User: The target is a bacterial carboxymethylenebutenolidase, possibly just one domain of it: MVSFHGLLHSPENVSVVKPIRTKILALHGYEDPMVPVSQVTAFENEMTNAHADWQVHVYGNTKHAFTNPQANDPNLGTVYNNVADKRSWVTMKSFFEEIFKT

The starting binder is a nanobody: QVQLVETGGGLVQAGGSLRLSCAASGNSSDLILMGWYRQAPGKQRELVAAIFSRGDTKYADSVQGRFTISRDNAKNAVYLQMNSLTPEDTAVYFCNAYPMGGGILIIGEPYWGQGTQVTVSS

In silico complex, binder last:
């Protein structure tokens, strides 16, 4: 498992960026209070600098844990979103269909 | 993090059956996709079957109709029932799993098991 925050540890003091050979799919709720926009941008820059095959899909009106039907804690910003869940599932299956062909 | 342990491999006669099991242990995560791959000596590792957490399945053409993948989400376990085995099925079988991370869902490198040998004699 790779969290978004775990991939933001780009070493600014390192002159060499190691390539990432795995394909990366990020599914992000735009209103996720735990992931500022600046962290999304930093992740995209890190993936680009690592020459990764990456994509980030962003869902409007969508918070943290949006694919978990039991997420219902608005104070923490963990809220299920049925529409984003269905859309992201389709995207995720398409991503794996590509992986299965290679 | 997550460790995958395969069991159920062994020696079986052609036409026979085996059931492989793979259990995930370690930190709990949603395993969005679990699967079985195999590698015969001198050949590339190939997909055998995969199953998503919501039940959708994928099979390689060579095993369709003979093999059945299933999973137990509560146990984070995946199973492969292998029927009508032939010597062409002889390989090391590897379990893998893709986690889906916390608040932002990032799908990247899977976890792999150490593999279990399946040998089908004629």
């Amino acid at each position: 498992m790779v969290s978004f925050h775990g991939l933001l540890h780009s070493p600014e003091n390192v002159s060499v960026v190691k390539p990432i050979r795995t394909k990366i799919l990020a599914l992000h709720g735009y209103e996720d209070p735990m992931v500022p926009v600046s962290q999304v941008t930093a992740f995209e820059n890190e993936m680009t600098n690592a020459h990764a095959d990456w994509q980030v899909h962003v869902y409007g009106n969508t918070k943290h844990a949006f694919t978990n039907p039991q997420a219902n804690d608005p104070n923490l910003g963990t809220v299920y979103n049925n529409v984003a869940d269905k859309r992201s599932w389709v995207t995720m299956k398409s991503f794996f269909e590509e992986i299965f062909k290679t | 993090q997550v460790q995958l342990v395969e069991t159920g491999g062994g020696l079986v006669q052609a036409g026979g059956s085996l059931r492989l099991s793979c259990a995930a242990s370690g930190n709990s995560s949603d395993l969005i996709l679990m699967g079985w791959y195999r590698q015969a000596p001198g050949k590339q590792r190939e997909l055998v079957a995969a199953i998503f957490s919501r039940g959708d399945t994928k099979y390689a053409d060579s095993v369709q109709g003979r093999f059945t993948i299933s999973r137990d989400n509560a146990k984070n376990a995946v199973y492969l029932q292998m029927n009508s085995l032939t010597p062409e099925d002889t390989a090391v079988y590897f379990c893998n799993a893709y986690p889906m991370g916390g608040g932002i869902l990032i799908i990247g490198e899977p976890y792999w098991g150490q593999g279990t040998q399946v040998t089908v004699s004629s």

Where do they meet?

Expert: The binder's CDR1 and CDR2 face a target helix bearing Trp89, Met92, Lys93, Phe96 and Phe100, while its CDR3 pairs with the target strand at Leu25 and Leu27. Numbering is sequential along each chain, not by an antibody scheme. All structures and binding effects here are computational predictions, not measurements.

User: Binder Tyr111, in CDR3, touches target Met1 and hydrogen-bonds to its backbone. True or false: Tyr111 to Pro would outperform the starting sequence.

Expert: False, it is predicted to underperform. Proline makes no steady contact, and the pose shifts, with binder Leu105 pairing to target Leu25 instead of Leu27. Losing the tyrosine may let CDR3 slip along the strand.

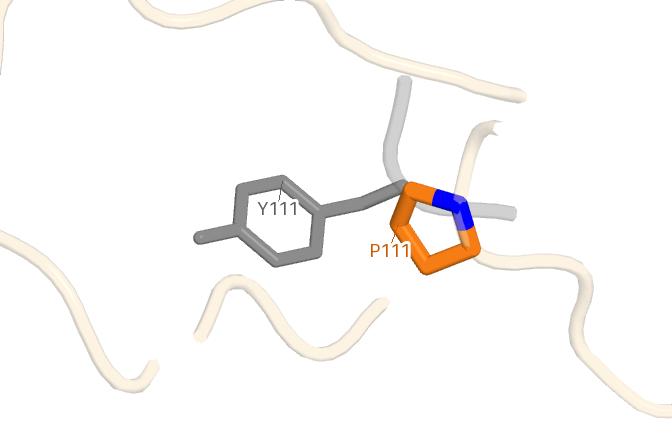
Tyr111 to Pro, with the old binder overlaid on the new pose and no target residue near enough to draw; close-ups show old side chains gray, new ones orange and target residues blue. The close-ups each come from a single predicted structure, whose polar contacts are dashed; the text follows the consensus of the predictions, so the two can differ.

User: Binder Lys58, in CDR2, rests on target Phe100. Is Lys58 to Leu, with Tyr111 to Glu, a gain-of-affinity pair?

Expert: No, it reduces predicted affinity. Leu58 touches target Glu97 and Phe100, while Glu111 has no steady partner. Giving up the hold on Met1 again may matter, but either edit could be responsible.

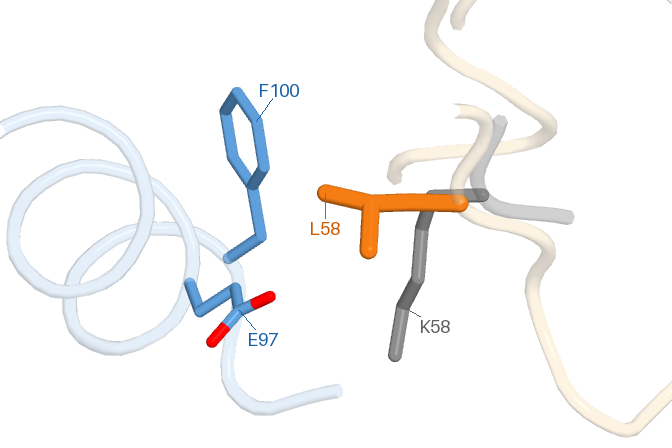
Lys58 to Leu, with target Glu97 and Phe100.

User: Binder Arg54 forms a salt bridge with target Asp85 and lies against Trp89. Binder Ile107 pairs with target Leu25 and contacts Met92, Phe95 and Phe96. Where does Arg54 to Pro plus Ile107 to Val stand?

Expert: Far behind the starting sequence in the predictions, with no reliable pose. Proline cannot form the salt bridge, and valine offers less hydrophobic bulk, but their effects cannot be separated.

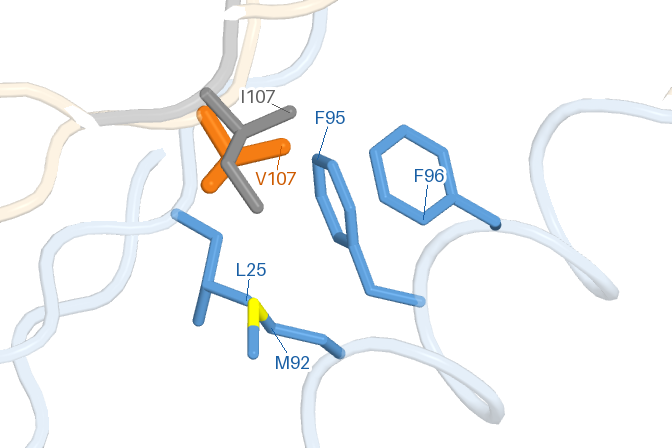
Ile107 to Val, with target Leu25, Met92, Phe95 and Phe96.

User: Binder Tyr98, in CDR3, leans on target Phe96. Tyr98 to Phe: keep or toss?

Expert: Either, as predicted binding is about the same, so tyrosine stays. Phenylalanine keeps the Phe96 contact, suggesting the hydroxyl adds little.

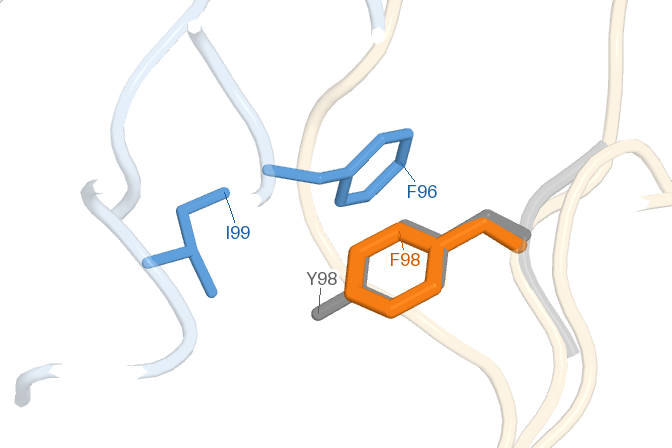
Tyr98 to Phe, with target Phe96 and Ile99.

User: I'm deciding whether to order Gly102 to Asp, where the binder's CDR3 grazes target His64. Does it bind better or worse?

Expert: Better, by prediction, and this design becomes the parent sequence for further edits. Asp102 has no steady target contact, though binder Leu105 now reaches target Phe66. Replacing a flexible glycine may settle the loop, but no direct contact explains the gain.

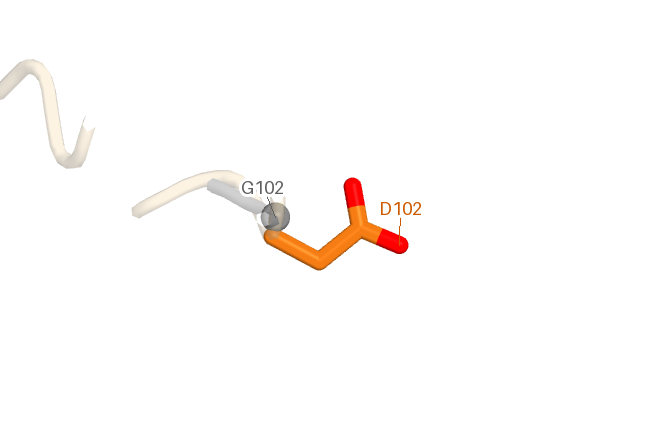
Gly102 to Asp, with no target residue near enough to draw.

User: Back to binder Tyr98, against target Phe96. True or false: Tyr98 to Arg would outperform the parent sequence.

Expert: False, it is predicted to do far worse. Arginine still touches Phe96, but the pose moves and binder Leu105 loses its backbone bond to target Leu27. Since phenylalanine is tolerated, this spot probably suits a ring better than a flexible, charged chain.

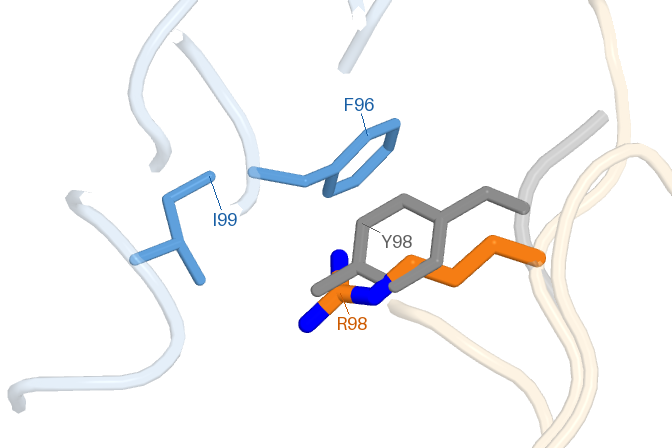
Tyr98 to Arg, with target Phe96 and Ile99.

User: Binder Asp56, in CDR2, forms a salt bridge with target Lys93. Does Asp56 to Arg, together with Tyr98 to Phe beside target Phe96, raise affinity?

Expert: No, predicted affinity falls sharply. Phe98 keeps its contact, while Arg56 puts a positive charge next to Lys93. Tyr98 to Phe alone is neutral in the starting sequence, so trading attraction for repulsion is the likely cause.

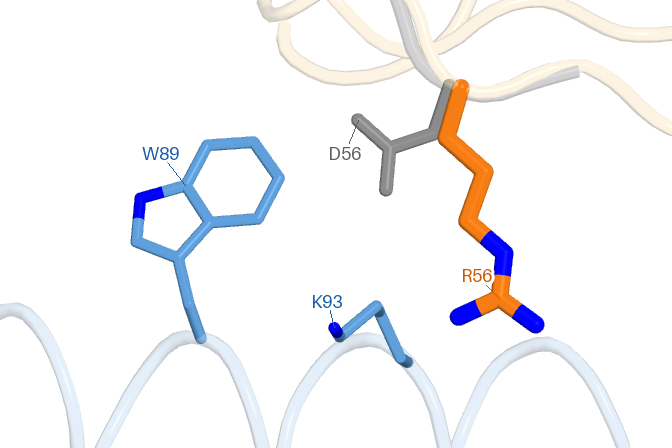
Asp56 to Arg, with target Trp89 and Lys93.

User: Binder Gly108 only brushes target Phe4, Thr22, Lys23 and Ile24. Where does Gly108 to Asp stand relative to the parent sequence?

Expert: Behind it in modelled binding. Aspartate contacts target Thr22, but the pose shifts, and binder Leu105 and Ile106 lose target Phe66 and Phe43, respectively. There may be little room for a side chain so close to the paired strand.

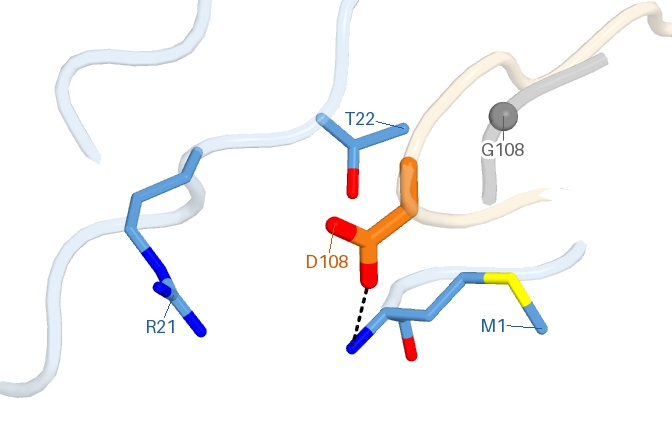
Gly108 to Asp, with the old binder overlaid on the new pose, beside target Met1, Arg21 and Thr22.

User: Binder Pro99, in CDR3, has no steady target contact in this parent sequence. Pro99 to Met: keep or toss?

Expert: Either; predicted binding hardly changes, and proline stays. Methionine finds no lasting partner, which probably explains the tie.

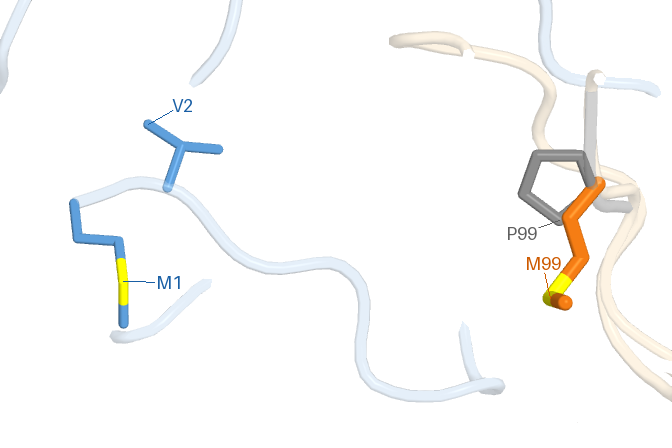
Pro99 to Met, with target Met1 and Val2.

User: Binder Lys58 now forms a salt bridge with target Glu97 while touching Phe100. Binder Leu105 contacts target Leu27, Phe66 and Thr67. If I order Lys58 to Glu with Leu105 to Asp, is binding better or worse?

Expert: Worse, according to the prediction. The pose shifts, and Glu58 sits near the like charge of Glu97. Asp105 keeps the backbone bond to Leu27 but loses the side-chain packing. Both changes plausibly hurt.

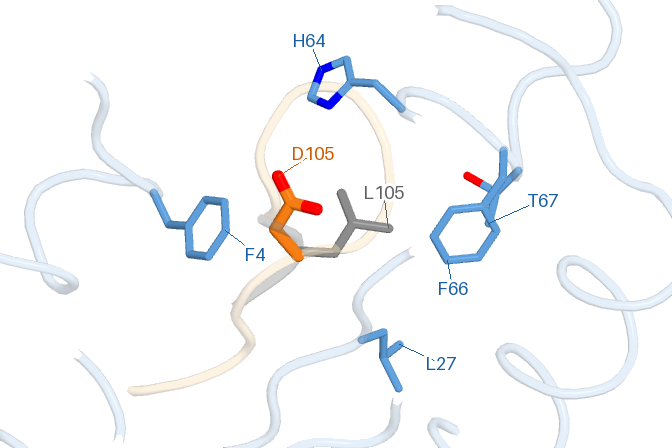
Leu105 to Asp, with target Phe4, Leu27, His64, Phe66 and Thr67.

User: Binder Phe52, in CDR2, sits against target Trp89, Met92, Lys93 and Phe96. True or false: Phe52 to Leu would outperform the parent sequence.

Expert: False, its predicted binding is far weaker. Leucine loses Met92 while keeping the rest. A broad, flat ring probably covers this stretch of helix better than a smaller, branched chain.

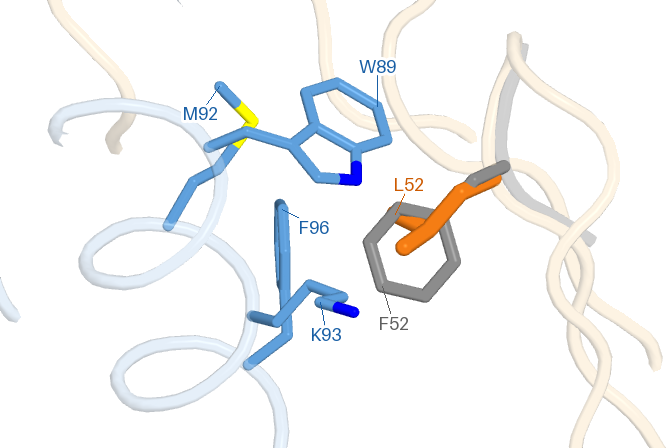
Phe52 to Leu, with target Trp89, Met92, Lys93 and Phe96.

User: Binder Leu33, in CDR1, contacts target Phe96 and Phe100. Is Leu33 to Arg a gain-of-affinity edit?

Expert: No, it greatly reduces predicted affinity. Arginine touches both rings, but binder Ile32 loses Phe96, and binder Leu47 and Ala50 lose Phe100. A long, charged chain seems to disrupt the surrounding hydrophobic cluster.

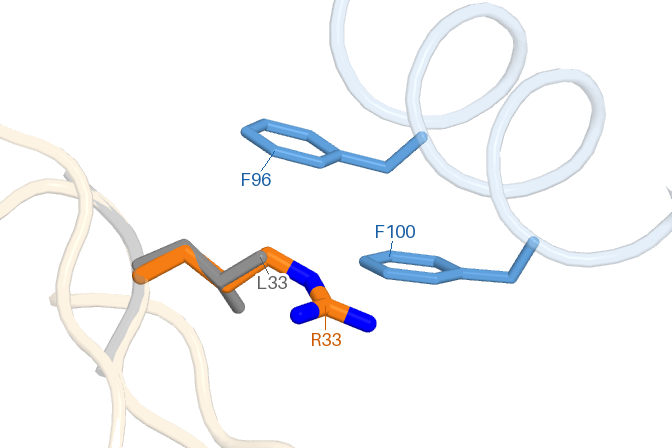
Leu33 to Arg, with target Phe96 and Phe100.

User: Binder Ile32 touches target Trp89, Met92 and Phe96, as does binder Phe52, which also meets Lys93. Where does Ile32 to His plus Phe52 to Tyr stand?

Expert: Behind the parent sequence, by prediction. His32 keeps the same partners, while Tyr52 loses Met92. Adding polarity to this greasy patch may be costly, though this design cannot show which edit matters.

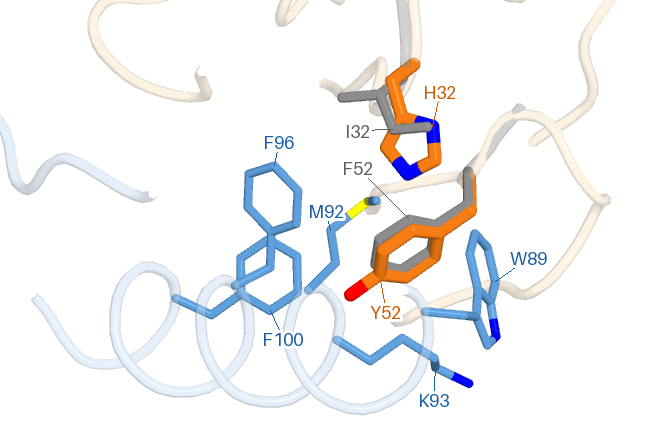
Phe52 to Tyr and Ile32 to His, with target Trp89, Met92, Lys93, Phe96 and Phe100.

User: Binder Ile106 nestles against target Phe4 and Phe43, and Phe52 covers the helix around target Met92. Phe52 to Lys with Ile106 to Ala: keep or toss?

Expert: Toss; predicted binding is far worse, and no dependable pose emerges. Both edits strip hydrophobic bulk from aromatic surroundings, so either could account for it.

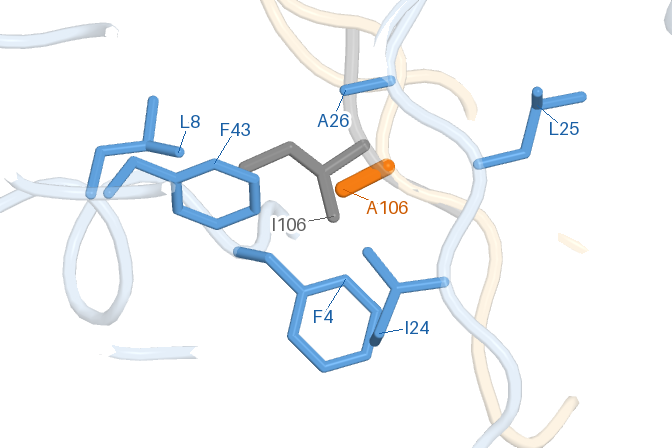
Ile106 to Ala, with target Phe4, Leu8, Ile24, Leu25, Ala26 and Phe43.

User: Neither binder Ser28, in CDR1, nor Pro99 steadily touches the target. Would ordering Ser28 to Ile with Pro99 to His get me better or worse binding?

Expert: Neither, it is predicted to be about the same, and the parent sequence stands. The new side chains also make no steady contact, so these positions appear peripheral.

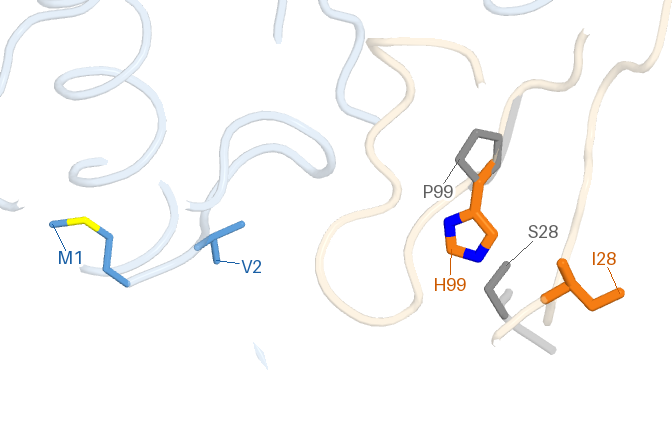
Pro99 to His and Ser28 to Ile, with target Met1 and Val2.

User: Binder Gly103 just skims target His64, and Phe52 lies on target Trp89, Met92, Lys93 and Phe96. True or false: Phe52 to Tyr with Gly103 to Pro would outperform the parent sequence.

Expert: True, it is predicted to outperform it, and both edits carry forward. Tyr52 keeps all those partners, Pro103 meets target Val35, and binder Ile104 and Glu109 gain target Phe4 and His9, respectively. Proline may stiffen CDR3 in a useful shape. Tyr52 appears in both a weaker and a stronger predicted binder, so its own effect is unresolved.

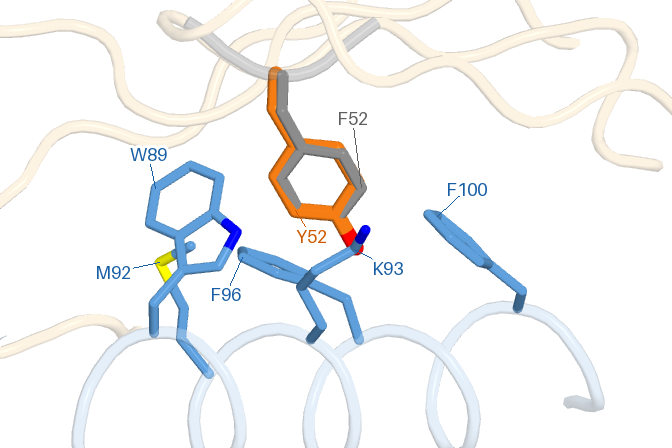
Phe52 to Tyr, with target Trp89, Met92, Lys93, Phe96 and Phe100.

User: Binder Ile104 now touches target Phe4 and Val35. Is Ile104 to Met a gain-of-affinity edit?

Expert: Yes, predicted affinity improves, and the edit is kept. Methionine gives up Phe4, retains Val35 and reaches target Val40 and Phe43. Its longer, unbranched chain probably fits further into this hydrophobic pocket.

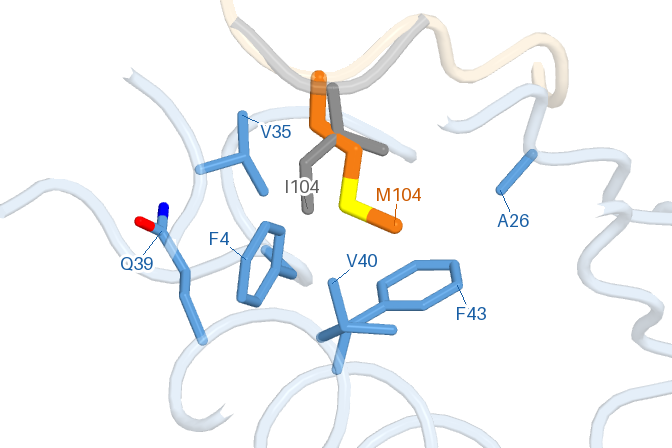
Ile104 to Met, with target Phe4, Ala26, Val35, Gln39, Val40 and Phe43.

User: Which design is best overall?

Expert: The one combining Phe52 to Tyr, Gly102 to Asp, Gly103 to Pro and Ile104 to Met. It is predicted to bind far better than the start, with a confidently modelled interface: QVQLVETGGGLVQAGGSLRLSCAASGNSSDLILMGWYRQAPGKQRELVAAIYSRGDTKYADSVQGRFTISRDNAKNAVYLQMNSLTPEDTAVYFCNAYPMGDPMLIIGEPYWGQGTQVTVSS

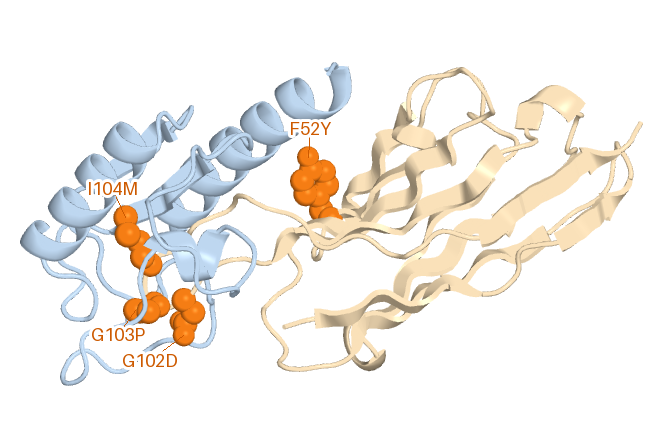
The final complex, with the target pale blue, the binder pale orange and side chains that differ from the start as orange spheres.

User: What does this target want from a binder?

Expert: The predictions favor hydrophobic cover for the target helix from Trp89 to Phe100, with aromatic rings at binder positions 52 and 98 and aliphatic chains at 32 and 33. Along its edge they favor complementary charges: binder Arg54, Asp56 and Lys58 opposite target Asp85, Lys93 and Glu97.

In CDR3, they favor backbone pairing of binder Leu105 and Ile107 with target Leu27 and Leu25, and hydrophobic side chains from 104 to 107, including a methionine reaching target Val40 and Phe43. Asp102 and Pro103 may help shape that loop. Support for positions 32, 54, 58, 103 and 105 to 107 comes from paired edits, so it is less certain.

Binder positions 28 and 99 look tolerant. The predictions argue against charges in the hydrophobic patches, like charges facing each other, shrinking the ring at 52, crowding Gly108 and replacing Tyr111 with proline.